# Interface mutations in a nanobody designed against excinuclease ABC subunit A

The starting design was a 123-residue nanobody (VHH) directed at bacterial excinuclease ABC subunit A, of which the target sequence may represent a single domain. All structures and binding outcomes described here were predicted computationally, and none was measured in the laboratory.

Target sequence: MILSYADKETERLSRGERVRRFLPFERVALRKLRQLELAASINDLRIPPGNRLEILQGDRFGQHSIRINDRFRICFRWTSAGPQDVEIVDYH

Starting nanobody: QWQLVESGGGLVQAGGSLRLSCTASGFTFSDYIMGWYRQTAGNEREWVAFIFSRGYTLYADSVKGRFTISRDNAKNTVYLQMNSLKPEDTAVYYCAAIESSPDELPPENKEYWGQGTPVTVSS

Here is the predicted structure of the unmutated complex.
Amino acid sequence: MILSYADKETERLSRGERVRRFLPFERVALRKLRQLELAASINDLRIPPGNRLEILQGDRFGQHSIRINDRFRICFRWTSAGPQDVEIVDYH
Amino acid sequence: QWQLVESGGGLVQAGGSLRLSCTASGFTFSDYIMGWYRQTAGNEREWVAFIFSRGYTLYADSVKGRFTISRDNAKNTVYLQMNSLKPEDTAVYYCAAIESSPDELPPENKEYWGQGTPVTVSS
Repeated sequence: MILSYADKETERLSRGERVRRFLPFERVALRKLRQLELAASINDLRIPPGNRLEILQGDRFGQHSIRINDRFRICFRWTSAGPQDVEIVDYH
Repeated sequence: QWQLVESGGGLVQAGGSLRLSCTASGFTFSDYIMGWYRQTAGNEREWVAFIFSRGYTLYADSVKGRFTISRDNAKNTVYLQMNSLKPEDTAVYYCAAIESSPDELPPENKEYWGQGTPVTVSS
């Protein structure tokens, strides 16, 4: 269960709204948000391997990411109660 | 002590169906992500479908709508129903079991693999 979002557009997408800048990858993003919602542990997020689960450093210390495409990732904090501060981030 | 045994592979005409089964022992089946991979000669294994410990499923785009993964935790068995088969589906299919816990990343992913079951789809 996703506990919180770090931006309003990611939250809107997760609720089923169409978000203009996410339209090109909307299906992939929704699939991965659903995976975050349903994950039993952080290790579930290693599958499929294209998620490229990473531990983040620097300004995002304490966060993880999974890949949407070459440019966008979903960043989040993992807790035993579920993911927090979920946001789609432009990593161009 | 652990074991994964695949069955159900064989030769089938294009447009036909096959059901693969994989029976597990030696670990707590309900705690594992179960999945199917396939491999053609000279290529890397590619994932086909996963079913997670909480029951949700993922499919590769190439099989979505044609293949269905399911599990029976009472029988320690995962299934892959393959419909509308194409010659491109010809491969050795491998059952995989992937540990869902712990809550932290392990030093190496724990993955268990079956021996594979060949599937040939003739045109």

Residues are numbered sequentially along each chain, not by an antibody scheme. In the starting model, the nanobody's Ile33, Trp47, Phe50, Phe52 and Ile98 gathered around target Asp44, Ile47 and Pro48. Arg54 and Tyr56 of the CDR2 loop met the target stretch from Leu38 to Ala40. In CDR3, Ser100 and Asn109 hydrogen-bonded to target Asp44 and Arg46, respectively. Each variant was made from, and compared with, the best design so far, termed the baseline.

## The CDR2 and CDR3 contact patches

The first variant carried Tyr56Phe, at a CDR2 tyrosine that rested against target Leu38. Tighter binding was computed, and the variant became the baseline. Phe56 lay along the target helix, touching Arg31, Arg34, Gln35 and Leu38, while the nanobody's Ile33 and Arg54 also gained packing. Removing the hydroxyl probably let the ring settle against the nonpolar parts of these side chains without burying a polar group.

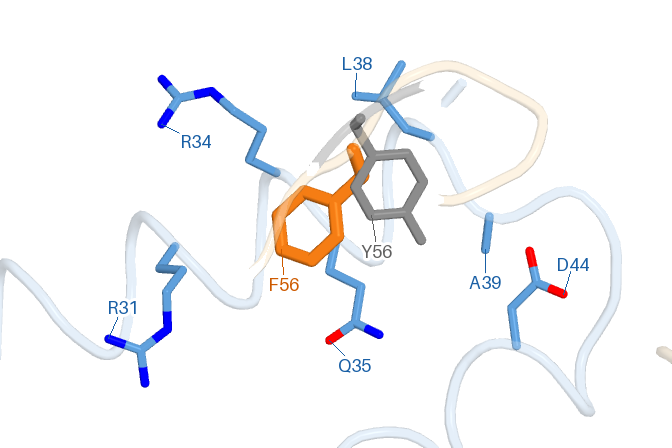
Tyr56Phe beside target Arg31, Arg34, Gln35 and Leu38, with the old side chain gray, the new one orange and target residues blue. The close-ups each come from a single predicted structure, whose polar contacts are dashed; the discussion ignores those that don't recur across predictions.

Ser101Tyr+Pro106Met changed two CDR3 residues, the serine grazing target Ser41 and Asn43 and the proline grazing Asn43 and Arg46. The variant's predicted affinity sank below the baseline. The Tyr101 backbone hydrogen-bonded to target Ser41, but Met106 only brushed Asn43, and the nanobody's Ile33, Arg54 and Phe56 each lost some packing. The larger side chains may have shifted the pose, although neither could be blamed individually.

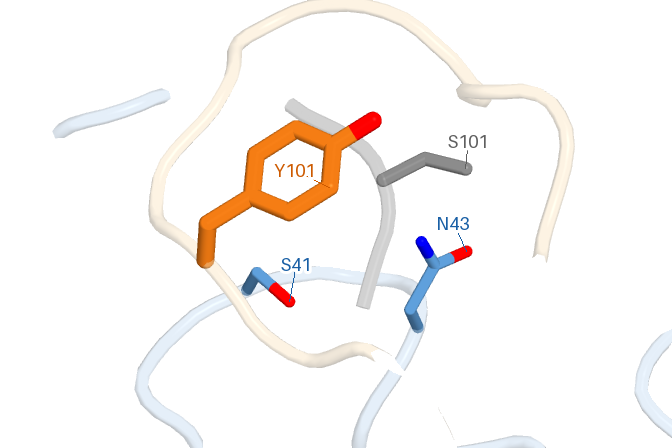
Ser101Tyr near target Ser41 and Asn43, with the old binder laid onto the new pose.

Pro106Val alone replaced the same lightly engaged proline. Introducing it gave an improvement in modelled binding, and it was carried forward. The Val106 backbone hydrogen-bonded to target Asn43 and Arg46, and the nanobody's Pro102 and Asn109 gained bonds to target Ser41 and Asn43, respectively. Replacing proline frees a backbone NH and relaxes the loop, which may have improved its fit. Methionine had not formed these bonds in the preceding pair, so the side chain or its partner mutation presumably mattered too.

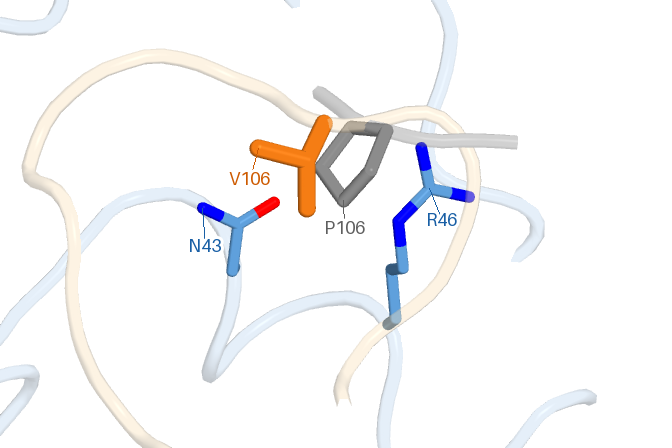
Pro106Val with target Asn43 and Arg46.

## CDR2 along the target helix

Arg54Leu replaced an arginine that lay across target Leu38, Ala39 and Ala40 and hydrogen-bonded to the Ala39 backbone. Weaker binding was computed for this variant. Leucine still touched Leu38 and Ala40 but lost Ala39 altogether. Backbone carbonyls at the end of a helix are often free to accept hydrogen bonds, which probably suited a long donor such as arginine.

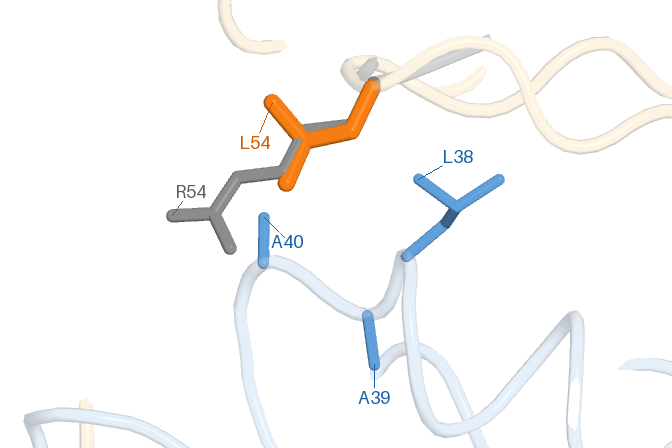
Arg54Leu with target Leu38, Ala39 and Ala40.

Phe56Leu exchanged the ring spanning target Arg31, Arg34, Gln35 and Leu38 for a smaller aliphatic group. Predicted affinity fell far below the baseline. Leu56 reached only Gln35 and Leu38, and new packing by the nanobody's Phe50 and Leu58 did not compensate. Hydrophobicity alone was apparently insufficient where a broad, flat ring could cover more of the helix.

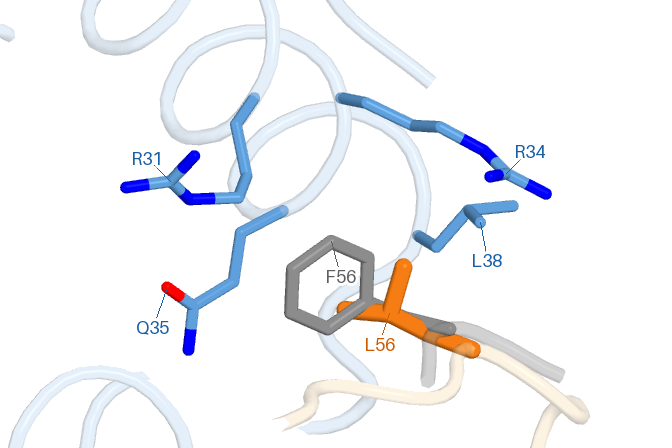
Phe56Leu with target Arg31, Arg34, Gln35 and Leu38.

Arg54His put a shorter polar residue in place of the arginine covering target Leu38 to Ala40. The result was a steep decline in modelled binding. His54 engaged only target Leu38, through packing and a backbone hydrogen bond, while the nanobody's Phe56 lost target Arg31 and its Asn109 lost target Asn43. Both replacements at position 54 had thus given up Ala39, suggesting that reach mattered along with hydrogen bonding.

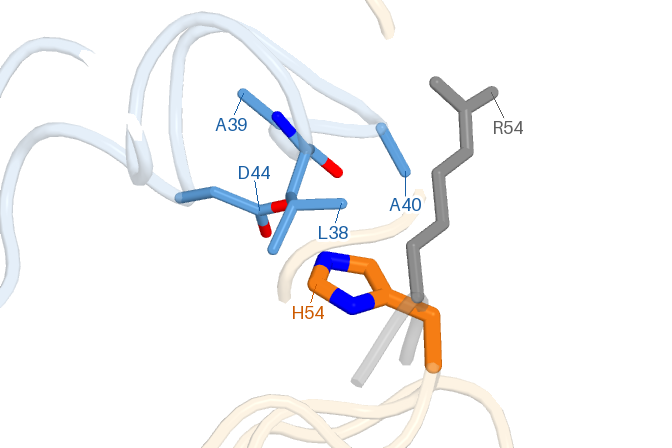
Arg54His with target Leu38, Ala39, Ala40 and Asp44.

## The centre of the site around target Asp44 and Ile47

Ile33Gln altered the CDR1 residue that leaned on target Asp44. Much weaker binding was computed, and the nanobody could not be placed reliably on the target. No new contacts could therefore be read, but a flexible amide may have been a poor substitute for a compact hydrophobic group in this cluster.

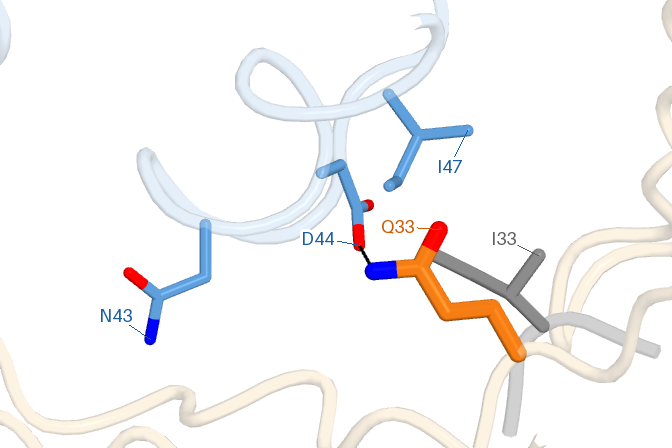
Ile33Gln with target Asn43, Asp44 and Ile47.

Phe52Leu removed a CDR2 ring that pressed against target Asp44 and Ile47. The variant's expected affinity dropped far below the baseline. Leu52 retained only Ile47, and the nanobody's Arg54 and Phe56 both lost packing. The ring probably filled the centre of the interface and helped to seat the rest of CDR2.

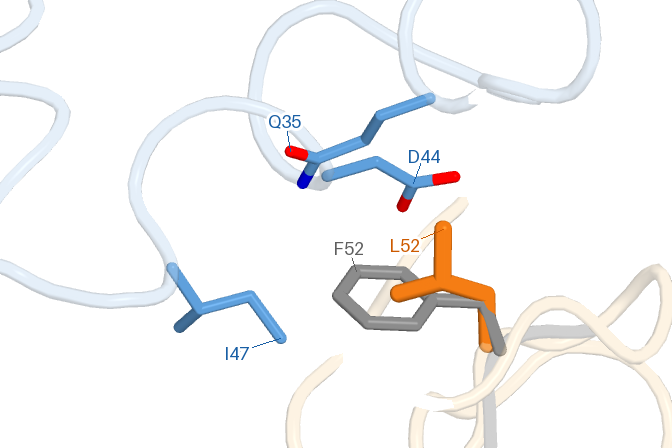
Phe52Leu with target Gln35, Asp44 and Ile47.

Ser100Arg replaced a CDR3 serine that hydrogen-bonded to target Asp44 and, through its backbone, to Ser41. Introducing it brought a large decline in predicted binding, with no dependable binding geometry. Although a positive charge might seem to suit the aspartate, the site probably had room only for a small side chain.

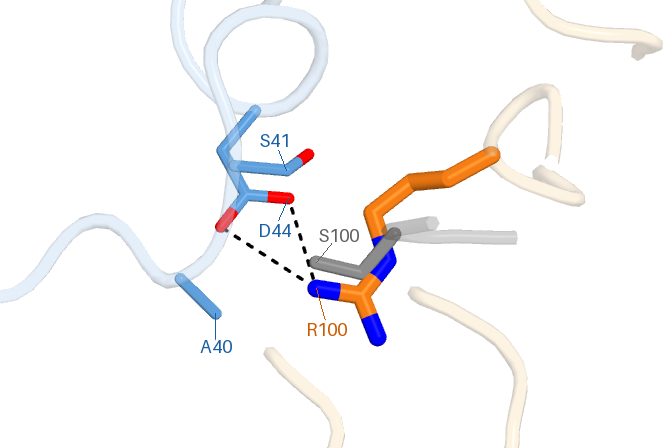
Ser100Arg with target Ala40, Ser41 and Asp44.

Phe50Met+Val106Leu changed both a CDR2 ring resting on target Ile47 and the valine whose backbone bonded to target Asn43 and Arg46. Far weaker binding was computed for the pair, and the arrangement of the complex became uncertain. Lost aromatic packing, a disturbed CDR3 or both could have been responsible.

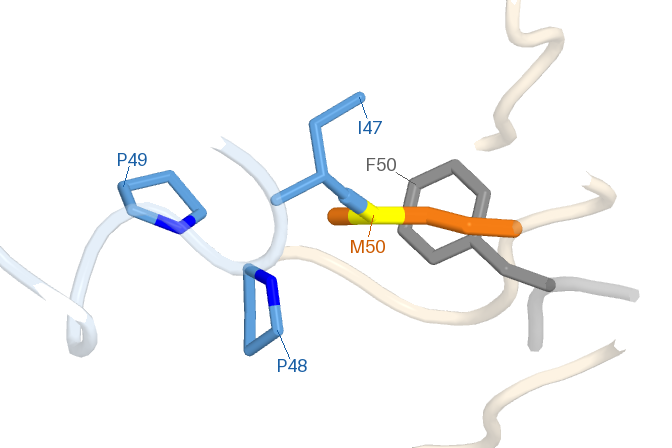
Phe50Met with target Ile47, Pro48 and Pro49.

Ser100Lys again replaced the serine bonded to target Ser41 and Asp44. Predicted affinity sank far below the baseline, and no trustworthy pose emerged. Lysine and arginine thus behaved alike, consistent with a confined position where a short hydrogen bond was worth more than charge complementarity.

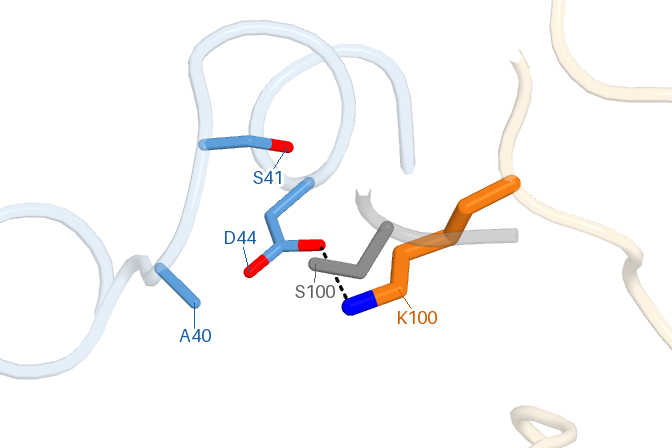
Ser100Lys with target Ala40, Ser41 and Asp44.

## The flanks near target Trp78 and Pro48

Asp103Ser shortened a CDR3 residue that hydrogen-bonded to target Trp78 and touched Ser80. This produced a decline in modelled binding. Ser103 made no persistent contact, the nanobody's Pro102 lost its backbone bonds to target Ser41 and Asn43, and its Leu105 left target Ile42. Serine was probably too short to anchor this part of the loop.

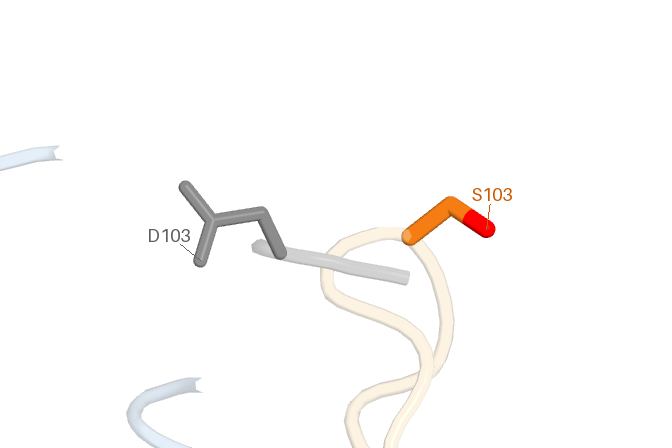
Asp103Ser, with the old binder laid onto the new pose and no target residue close enough to be drawn.

Leu58Tyr enlarged a CDR2 residue that sat against target Pro48. Much weaker binding was computed. Tyr58 nevertheless kept Pro48 and added packing and a hydrogen bond with target Gln35, while the nanobody's Arg54 lost its packing on target Ala39. These contacts did not readily explain so large a loss.

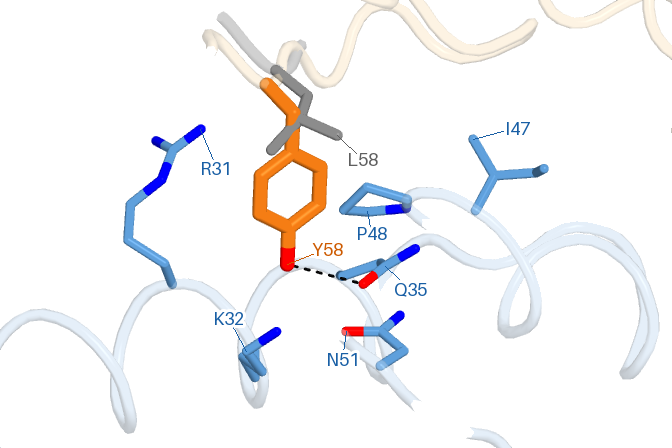
Leu58Tyr with target Arg31, Gln35, Ile47 and Pro48.

Leu58Lys placed a charge at the same position beside target Pro48. The variant's predicted affinity fell far below the baseline, and its placement on the target was unresolved. The cost of burying a charge, or repulsion from nearby target Arg31, may have contributed. Together with the tyrosine result, this suggested a preference for a medium-sized nonpolar residue.

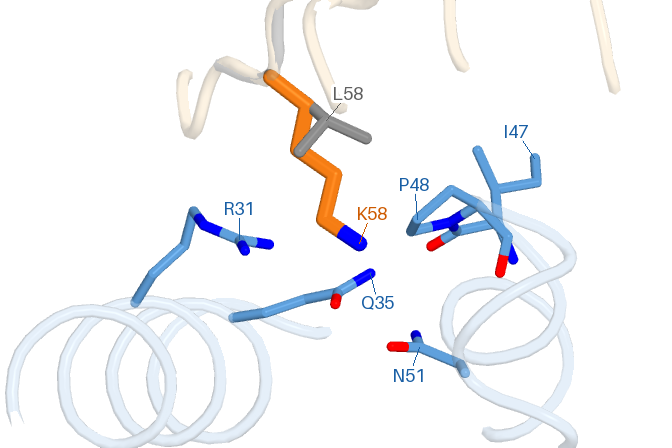
Leu58Lys laid onto the earlier design's pose, with target Arg31, Gln35, Ile47 and Pro48.

Ser53Thr+Asp103Gln combined a mutation at a CDR2 serine that skimmed target Ala40 with one at the aspartate contacting target Trp78 and Ser80. Introducing the pair gave an improvement in predicted binding, and both mutations entered the baseline. Thr53 still only skimmed Ala40, whereas Gln103 kept the aspartate's contacts and added a hydrogen bond to the Ala40 backbone. Glutamine is longer and can donate hydrogen bonds, which offered a plausible explanation, but neither mutation was tested alone.

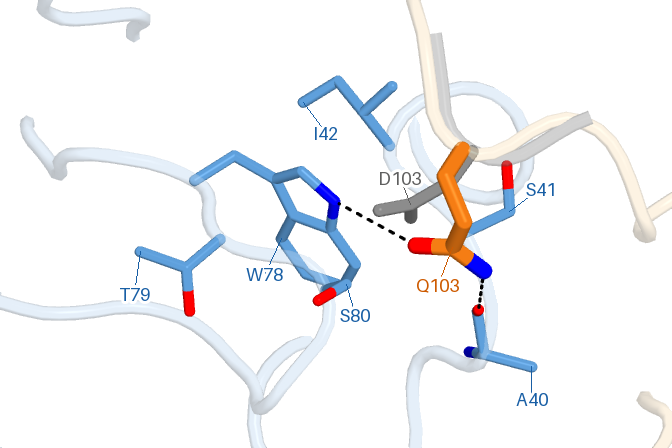
Asp103Gln with target Ala40, Trp78 and Ser80.

## CDR3 beside target Ile42 and Asn43

Phe52Thr+Leu105Ile changed the CDR2 ring on target Asp44 and Ile47 together with a CDR3 leucine nestled against target Ile42 and Ile55. Far weaker binding was computed, and the complex could not be modelled with confidence. Given the Phe52Leu result, loss of the ring may have been sufficient, leaving the effect of isoleucine unknown.

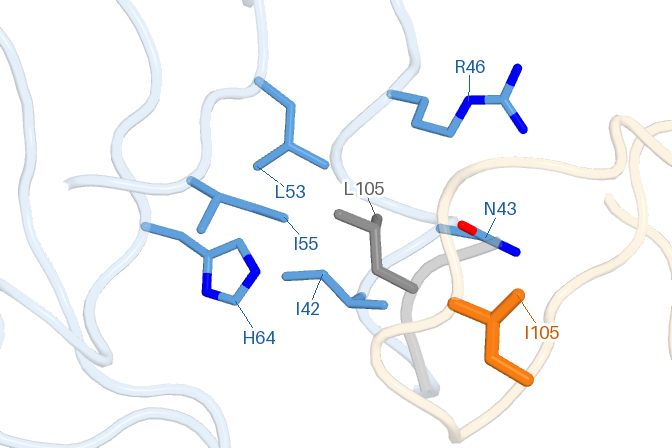
Leu105Ile with target Ile42, Asn43, Arg46 and Ile55.

Glu104Ala+Leu105Pro altered the same leucine and its neighbour, whose backbone hydrogen-bonded to target Asn43. Expected affinity dropped below the baseline. Neither new residue held a lasting contact, and the nanobody's Pro102 and Gln103 lost hydrogen bonds to the target stretch from Ala40 to Asn43. Proline may have distorted the loop while removing the leucine's packing, although the alanine could also have contributed.

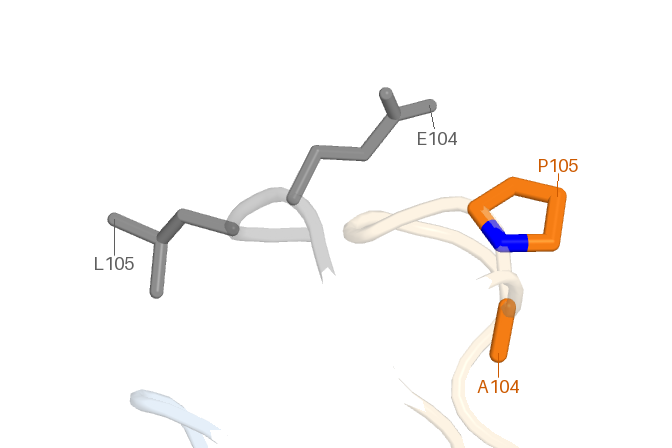
Glu104Ala+Leu105Pro, with the old binder laid onto the new pose and no target residue close enough to be drawn.

## The interface as a whole

The best design of the series carried Ser53Thr+Tyr56Phe+Asp103Gln+Pro106Val. It was predicted to bind far better than the starting design, and its interface was modelled with confidence.

Final nanobody: QWQLVESGGGLVQAGGSLRLSCTASGFTFSDYIMGWYRQTAGNEREWVAFIFTRGFTLYADSVKGRFTISRDNAKNTVYLQMNSLKPEDTAVYYCAAIESSPQELVPENKEYWGQGTPVTVSS

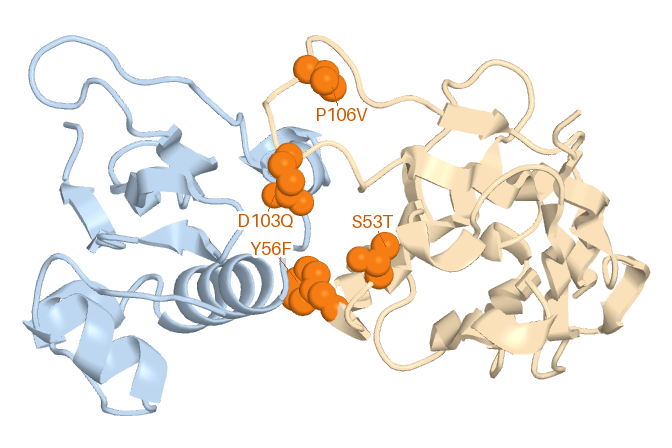
The whole final complex, with the target pale blue, the nanobody pale orange and the side chains that differ from the start as orange spheres.

The predictions favoured a binder with a hydrophobic centre over target Asp44, Ile47 and Pro48, formed by isoleucine at binder position 33, an aromatic ring at 52 and leucine at 58. The binder's Phe50 belonged to this cluster but was mutated only in a pair. Along the target helix they favoured phenylalanine over tyrosine or leucine at binder position 56, and a long donor, arginine, at 54 to reach the backbone of target Ala39.

In CDR3, the preferred arrangement had a small serine at 100, a polar residue at 103 long enough to reach target Trp78, and valine rather than proline at 106, with the loop backbone bonded to target Ser41, Asn43 and Arg46. Support for the binder's Thr53, Gln103 and Leu105 came only from paired mutations. The changes to avoid, by these predictions, were shrinking the rings at 52 and 56, shortening 54 or 103, placing long cations at 100, and putting polar or bulkier groups into the nonpolar positions 33 and 58, even where a new hydrogen bond resulted.